Interviewer: How does a nanobody grip a patch of charged side chains and loop backbone that offers little hydrophobic surface? That is the problem posed by this site on TnpB, a bacterial accessory protein of IS66 family insertion sequence elements.

The target is: MIGLSGIKRFYLYRSSVDMRKSFRGLCGIVNNELKRDPMNGDGYVFINKRRTLIKILVWDRTGYLIYYKRLERGTIEIPATGSNQLSISTLVMMLEGIKLTTIQHRKRYKSGVGIRA

The starting nanobody is: QVQLVESGGGLVQVGGSLRLSCVVSGSDFSLYAAGWYRQAPGKRREMVADIFRAGNTLYAGSVKGRFTISRDNAKKTSYLQMNNVKPEDTGVYYCRLSGRYDYWGQGTQVTVSS

Here is the predicted structure of the unmutated complex.
């Protein structure tokens, strides 16, 4: 069972990726373009051109796992230019199709007025 | 407690060769990528070579064809063979382990003289 909460670091590959790539192809990107070891326990995040498909490559001690999701509505918002390292909370918002500005607004609203439905 | 101890640095003439070693203790070395980085005076630390757990390698363009990284998991050791050295190879060479955690050695000086 994939436990994304147990992974300390996630890295985003910002170029679009053909989702026909599987373990070998994605590992090649991690080695050659991200310059990291895909067996290090970090999560590596890949998104297609249309931003409707996402793969997350993880090493789990005995093998590689690919978490693969298709959004049926909306698209994945890619964070603005900056660090390629993602927090788990940012990754969850991307997987759920939530705009990052919505989270910023909700945090401010919760701290000022309490919780309303 | 993880320790990385570099050895093999020193003075070498232009065109000569030098072999650096990094002995690792306190970790399962086989679970880490191993690397060598260097820092010349007044410059930022730069990657020289990496060797990944699967054995594939990556080199900086300035050293490709002249330097060879290797590892011996049984001895918990990574090596940097430096051939045909140039004055621009002068600097402090740091061993690195990269994985769940990142570890650095204290560095060994390499000085290339004419």
């Amino acid at each position: 069972m994939i436990g994304l909460s147990g992974i300390k670091r996630f890295y985003l590959y910002r170029s679009s990726v053909d989702m026909r790539k599987s373990f070998r192809g994605l590992c090649g990107i991690v080695n050659n373009e991200l310059k990291r070891d895909p067996m290090n326990g970090d999560g590596y995040v890949f998104i297609n051109k249309r931003r409707t498909l996402i793969k997350i490559l993880v090493w789990d001690r005995t093998g590689y796992l690919i978490y693969y999701k298709r959004l049926e509505r909306g698209t994945i918002e890619i964070p603005a230019t900056g660090s390629n390292q993602l927090s788990i909370s940012t990754l969850v918002m991307m997987l759920e199709g939530i705009k990052l500005t919505t989270i910023q607004h909700r945090k401010r609203y919760k701290s000022g007025v309490g919780i309303r439905a | 407690q993880v320790q990385l101890v570099e050895s093999g640095g020193g003075l070498v003439q232009v065109g000569g060769s030098l072999r650096l070693s990094c002995v690792v203790s306190g970790s399962d070395f086989s679970l880490y990528a191993a690397g060598w980085y260097r820092q010349a005076p007044g410059k930022r630390r730069e990657m020289v070579a990496d060797i990944f757990r699967a054995g594939n390698t990556l080199y900086a363009g300035s050293v490709k064809g002249r330097f060879t990284i290797s590892r011996d998991n049984a001895k918990k050791t990574s090596y940097l063979q430096m051939n045909n050295v140039k004055p621009e190879d002068t600097g402090v060479y740091y061993c690195r382990l990269s994985g769940r955690y990142d570890y650095w050695g204290q560095g060994t000086q390499v000085t290339v003289s004419s």

Designer: All the structures and binding effects here are predictions, not measurements, and may be mistaken. Numbering runs sequentially along each chain, not by an antibody scheme. Replaced residues belong to the binder and their contacts to the target. The parent sequence is the best design so far.

Interviewer: In CDR2, R53 hydrogen-bonds to D37 and M39, and L58 rests on K35. After R53N and L58Y, does the nanobody bind more or less avidly?

Designer: Less avidly, the prediction suggests, so the parent sequence stays. No reliable pose emerges to explain why.

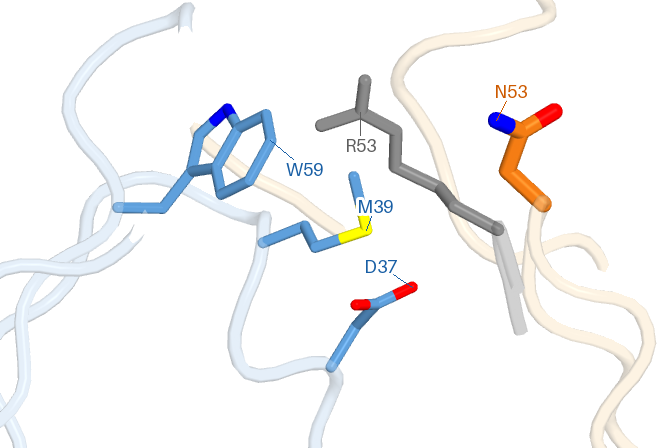
R53N overlaid on the parent's pose near target D37 and M39, with the old side chain gray, the new orange and target residues blue. Throughout, dashed lines are the polar contacts of just the one model drawn; some don't hold up in repeat predictions, and the text doesn't count them.

Interviewer: L58 touches K35, while D102 in CDR3 grazes R9. If L58I and D102S were the only differences, would binding remain the same?

Designer: No, it is predicted to decrease. The new contacts are uncertain, though losing a negative charge near R9 may contribute.

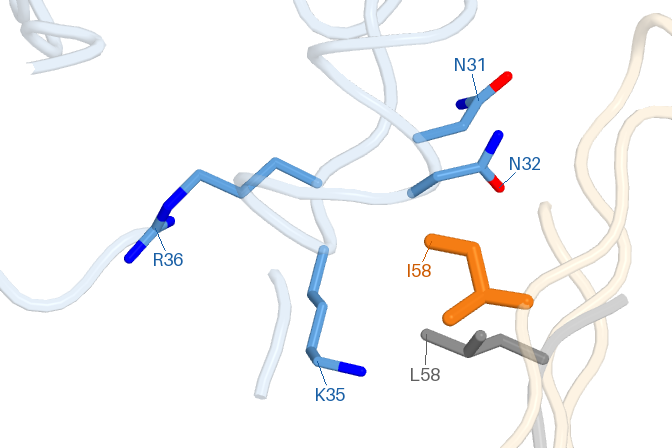
L58I near target K35 and R36.

Interviewer: Assess whether R53A with L58W damages binding, given the old contacts with D37, M39 and K35.

Designer: It does; modelled binding suffers. The pose is unresolved, and I cannot separate shrinking one side chain from enlarging the other.

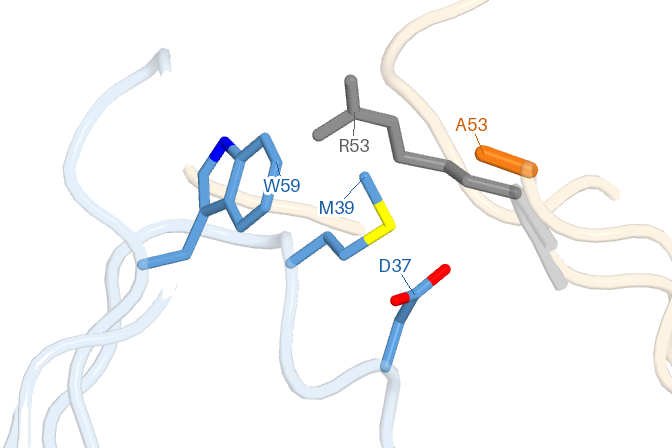
R53A overlaid on the parent's pose near target D37 and M39.

Interviewer: F52 lies against N31, K35, R36 and D37, and R53 against D37 and M39. Is the F52L, R53K design a stronger binder?

Designer: No, it is predicted to be weaker, with no dependable pose. Lysine keeps the charge, so perhaps side-chain shape matters at one or both positions.

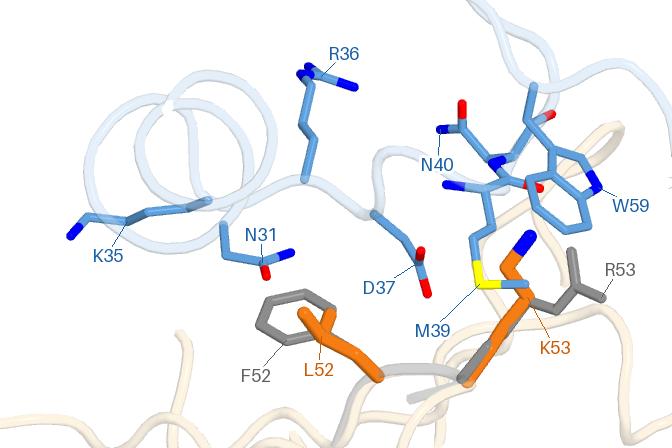
F52L and R53K overlaid on the parent's pose near target R36, D37 and M39.

Interviewer: F52 and L58 both touch K35. Is F52P with L58I expected to enhance or reduce affinity?

Designer: It is expected to reduce it. The geometry is uncertain, but proline removes the aromatic ring and may distort the backbone.

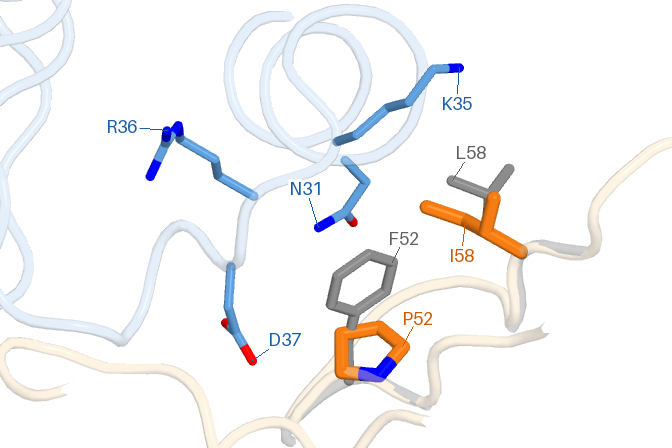
F52P and L58I overlaid on the parent's pose near target K35 and R36.

Interviewer: F52 covers K35 through D37, and Y101 brushes K8. Judge F52Y with Y101W: does binding drop?

Designer: Yes, predicted binding drops. Both positions stay aromatic, and without a trustworthy pose the cause remains open.

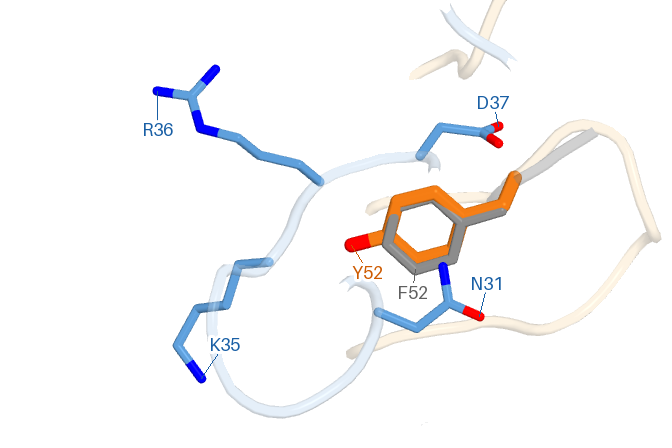
F52Y overlaid on the parent's pose near target K35, R36 and D37.

Interviewer: The backbone of G99 hydrogen-bonds to R9, while Y101 hardly reaches K8. After G99Y and Y101Q, is binding more or less avid?

Designer: More avid, by prediction, and this becomes the parent sequence. Y99 rests on N40, and Q101 hydrogen-bonds to K8. Binder S98 gains a hydrogen bond to R9, and binder R100 pairs backbone to backbone with N40, although binder R96 nears the similarly charged target R36. A better polar fit probably outweighs that repulsion, but neither replacement can take sole credit.

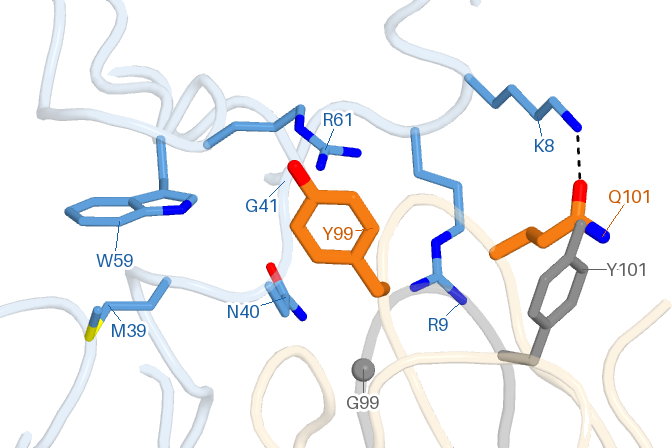
G99Y and Y101Q near target K8, R9 and N40.

Interviewer: Besides its backbone bond to N40, R100 touches G41. With R100Y as the only difference, would binding remain the same?

Designer: No, it is predicted to decrease sharply. The new contacts are unclear, but arginine's flexibility or charge may suit this spot better than a rigid ring.

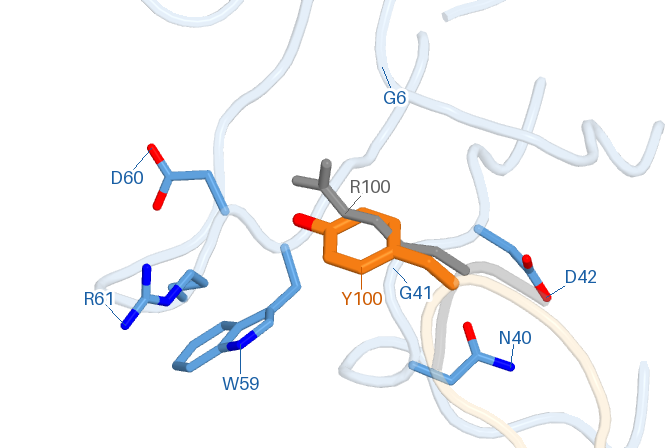
R100Y near target N40, G41 and D42.

Interviewer: D102 now forms a salt bridge with R9. Assess whether D102Q damages binding.

Designer: It does; computed binding suffers badly. The pose is unreliable, but neutral glutamine cannot form a salt bridge, which is the likely cost.

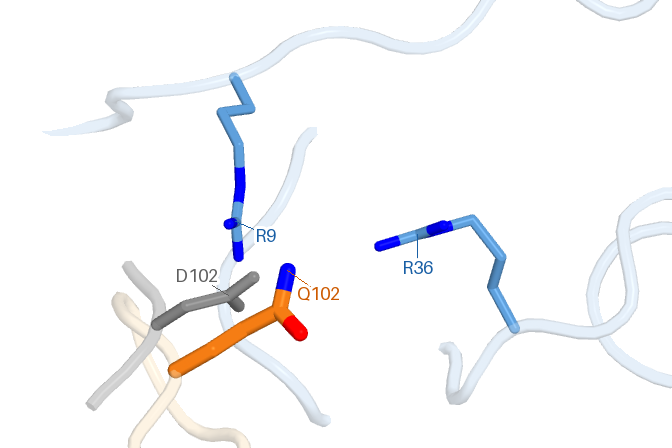
D102Q near target R9 and R36.

Interviewer: Y99 touches N40, and R100 meets N40 and G41. Is the Y99K, R100L design a stronger binder?

Designer: No, it is modelled as far weaker, with no clear pose. Losing the ring, the arginine or both could be responsible.

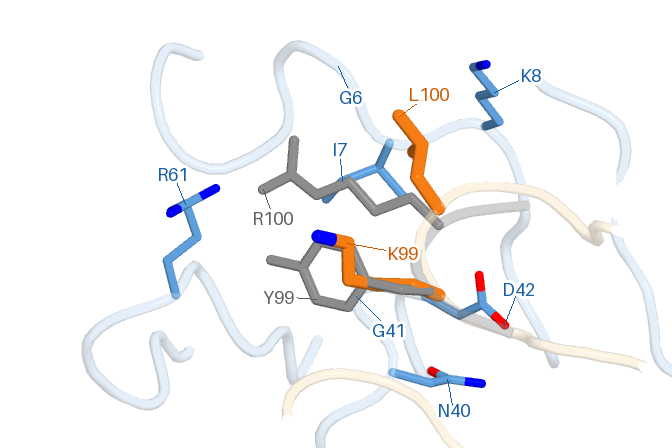
Y99K and R100L overlaid on the parent's pose near target N40 and G41.

Interviewer: F52 now rests on R36 and D37, and R100 on G41. Is F52W with R100M expected to enhance or reduce affinity?

Designer: It is expected to reduce it greatly. I cannot place the side chains reliably, but tryptophan may be too bulky, and methionine offers flexibility without charge.

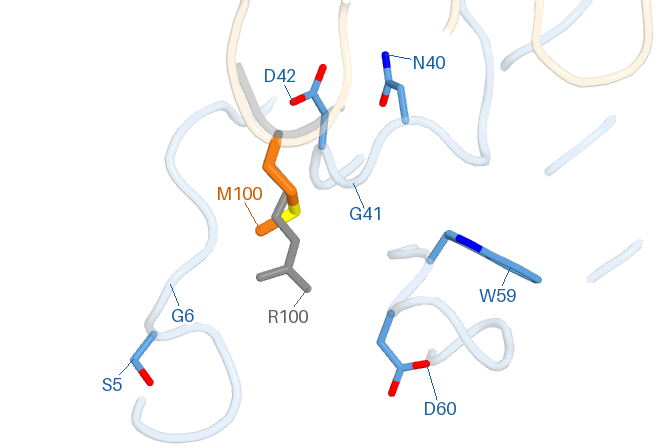
R100M near target N40, G41 and D42.

Interviewer: R53 bonds to D37 through its own backbone, and both touches M39 and bonds to that residue's backbone. Judge R53V: does binding drop?

Designer: No, predicted binding climbs, and V53 joins the parent sequence. It loses the hydrogen bond to M39 but keeps the packing there and the bond to D37. Binder Y99 gains contact with R61, and binder R100 with G6. Compact, nonpolar valine plausibly suits methionine and may let CDR3 settle closer.

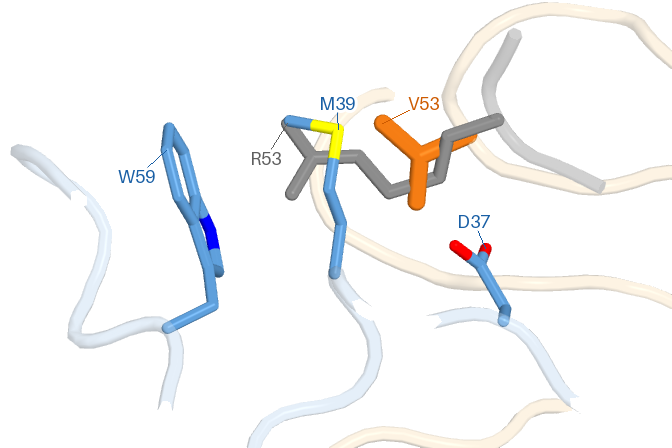
R53V near target D37, M39 and W59.

Interviewer: R100 now bonds to the backbones of S5 and N40 and lies against G6 and G41. After R100Y in this parent sequence, is binding more or less avid?

Designer: Much less avid, the prediction says. Tyrosine keeps the G6, G41 and N40 contacts and adds I7, but the S5 bond goes, as does binder Y99's contact with G41. Extra packing apparently cannot replace arginine's polar tip.

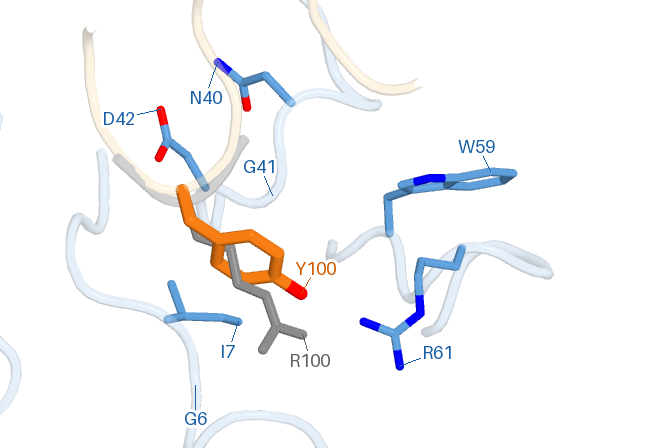
R100Y near target G6, I7, N40 and G41.

Interviewer: F52 touches R36 and D37, while R100 spans S5, G6, N40 and G41. If F52R and R100T were the only differences, would binding hold?

Designer: No, it is predicted to fall steeply. With no firm pose, I can only suggest that arginine repels target R36 or that threonine falls short of S5.

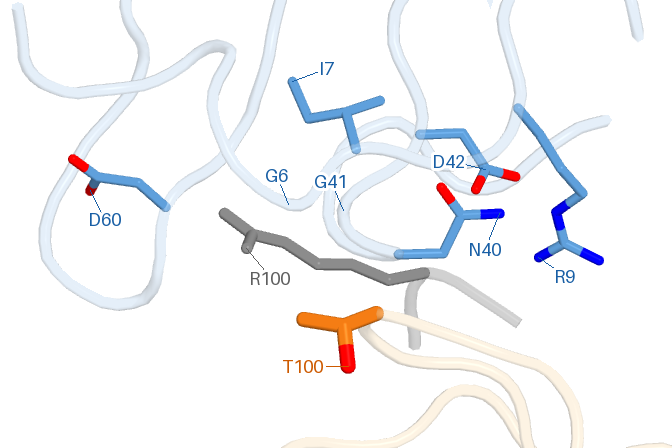
R100T overlaid on the parent's pose near target G6, N40 and G41.

Interviewer: In CDR1, L31 skims M39 and R61, and A33 sits against D37. Assess whether L31I with A33S damages binding.

Designer: It doesn't; modelled binding improves, and both enter the parent sequence. I31 and S33 make the same contacts as before, so those don't explain the gain. Serine's hydroxyl might suit the acidic D37, but its effect is not isolated.

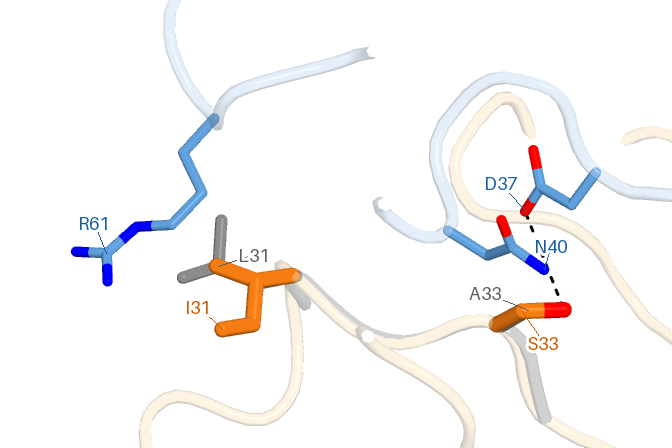
L31I and A33S near target D37, N40 and R61.

Interviewer: S98 hydrogen-bonds to R9, and Y99 lies across N40, G41 and R61. Is the S98G, Y99N design a stronger binder?

Designer: No, it is predicted to be much weaker. Its placement is uncertain, but it gives up a hydroxyl and a broad ring, either of which may help anchor CDR3.

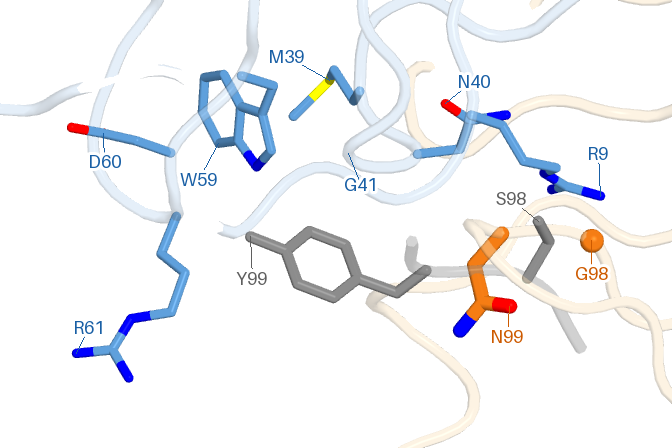
S98G and Y99N near target R9, N40, G41 and R61.

Interviewer: F52 rests on R36 and D37, and D102 pairs with R9. Is F52K with D102N expected to enhance or reduce affinity?

Designer: A large reduction is expected, and no convincing pose emerges. Lost aromatic packing and a lost salt bridge are both plausible causes.

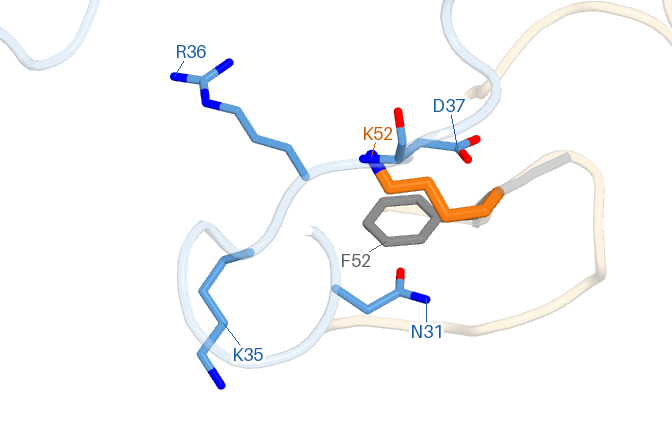
F52K overlaid on the parent's pose near target R36 and D37.

Interviewer: Which design is best overall?

Designer: The one carrying L31I, A33S, R53V, G99Y and Y101Q. It is predicted to bind far better than the start, with moderate confidence in its interface.

Its sequence is: QVQLVESGGGLVQVGGSLRLSCVVSGSDFSIYSAGWYRQAPGKRREMVADIFVAGNTLYAGSVKGRFTISRDNAKKTSYLQMNNVKPEDTGVYYCRLSYRQDYWGQGTQVTVSS

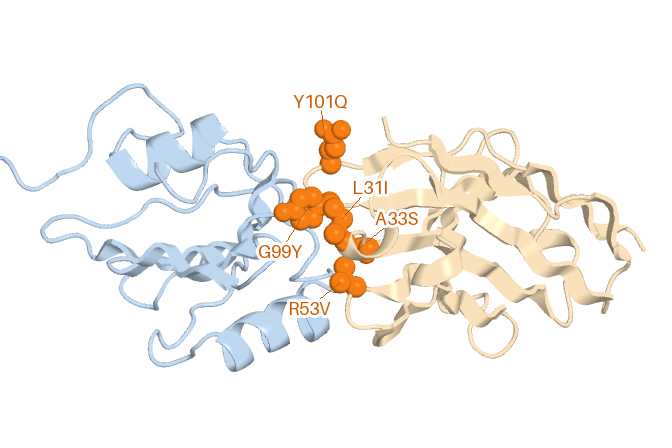
The final complex, with the target pale blue, the binder pale orange and side chains that differ from the start as orange spheres.

Interviewer: So what does this target want from a binder?

Designer: The predictions favor a CDR3 that meets the target's charges and backbone with polar partners. Single replacements give the clearest support to an acidic D102 facing target R9, and to R100 reaching the backbone of target S5. Around them, S98 and Q101 hydrogen-bond to target R9 and K8, and Y99 lays a ring across target N40, G41 and R61, although that evidence comes from paired replacements.

Elsewhere they favor a compact, nonpolar V53 on target M39 and a small S33 by target D37, together with I31. F52 on target R36 and D37, and L58 on target K35, look worth keeping: every design altering either fares worse, though each carries a second replacement. The predictions argue against neutralizing D102, trading R100 for an uncharged residue, or trimming S98 and Y99 together.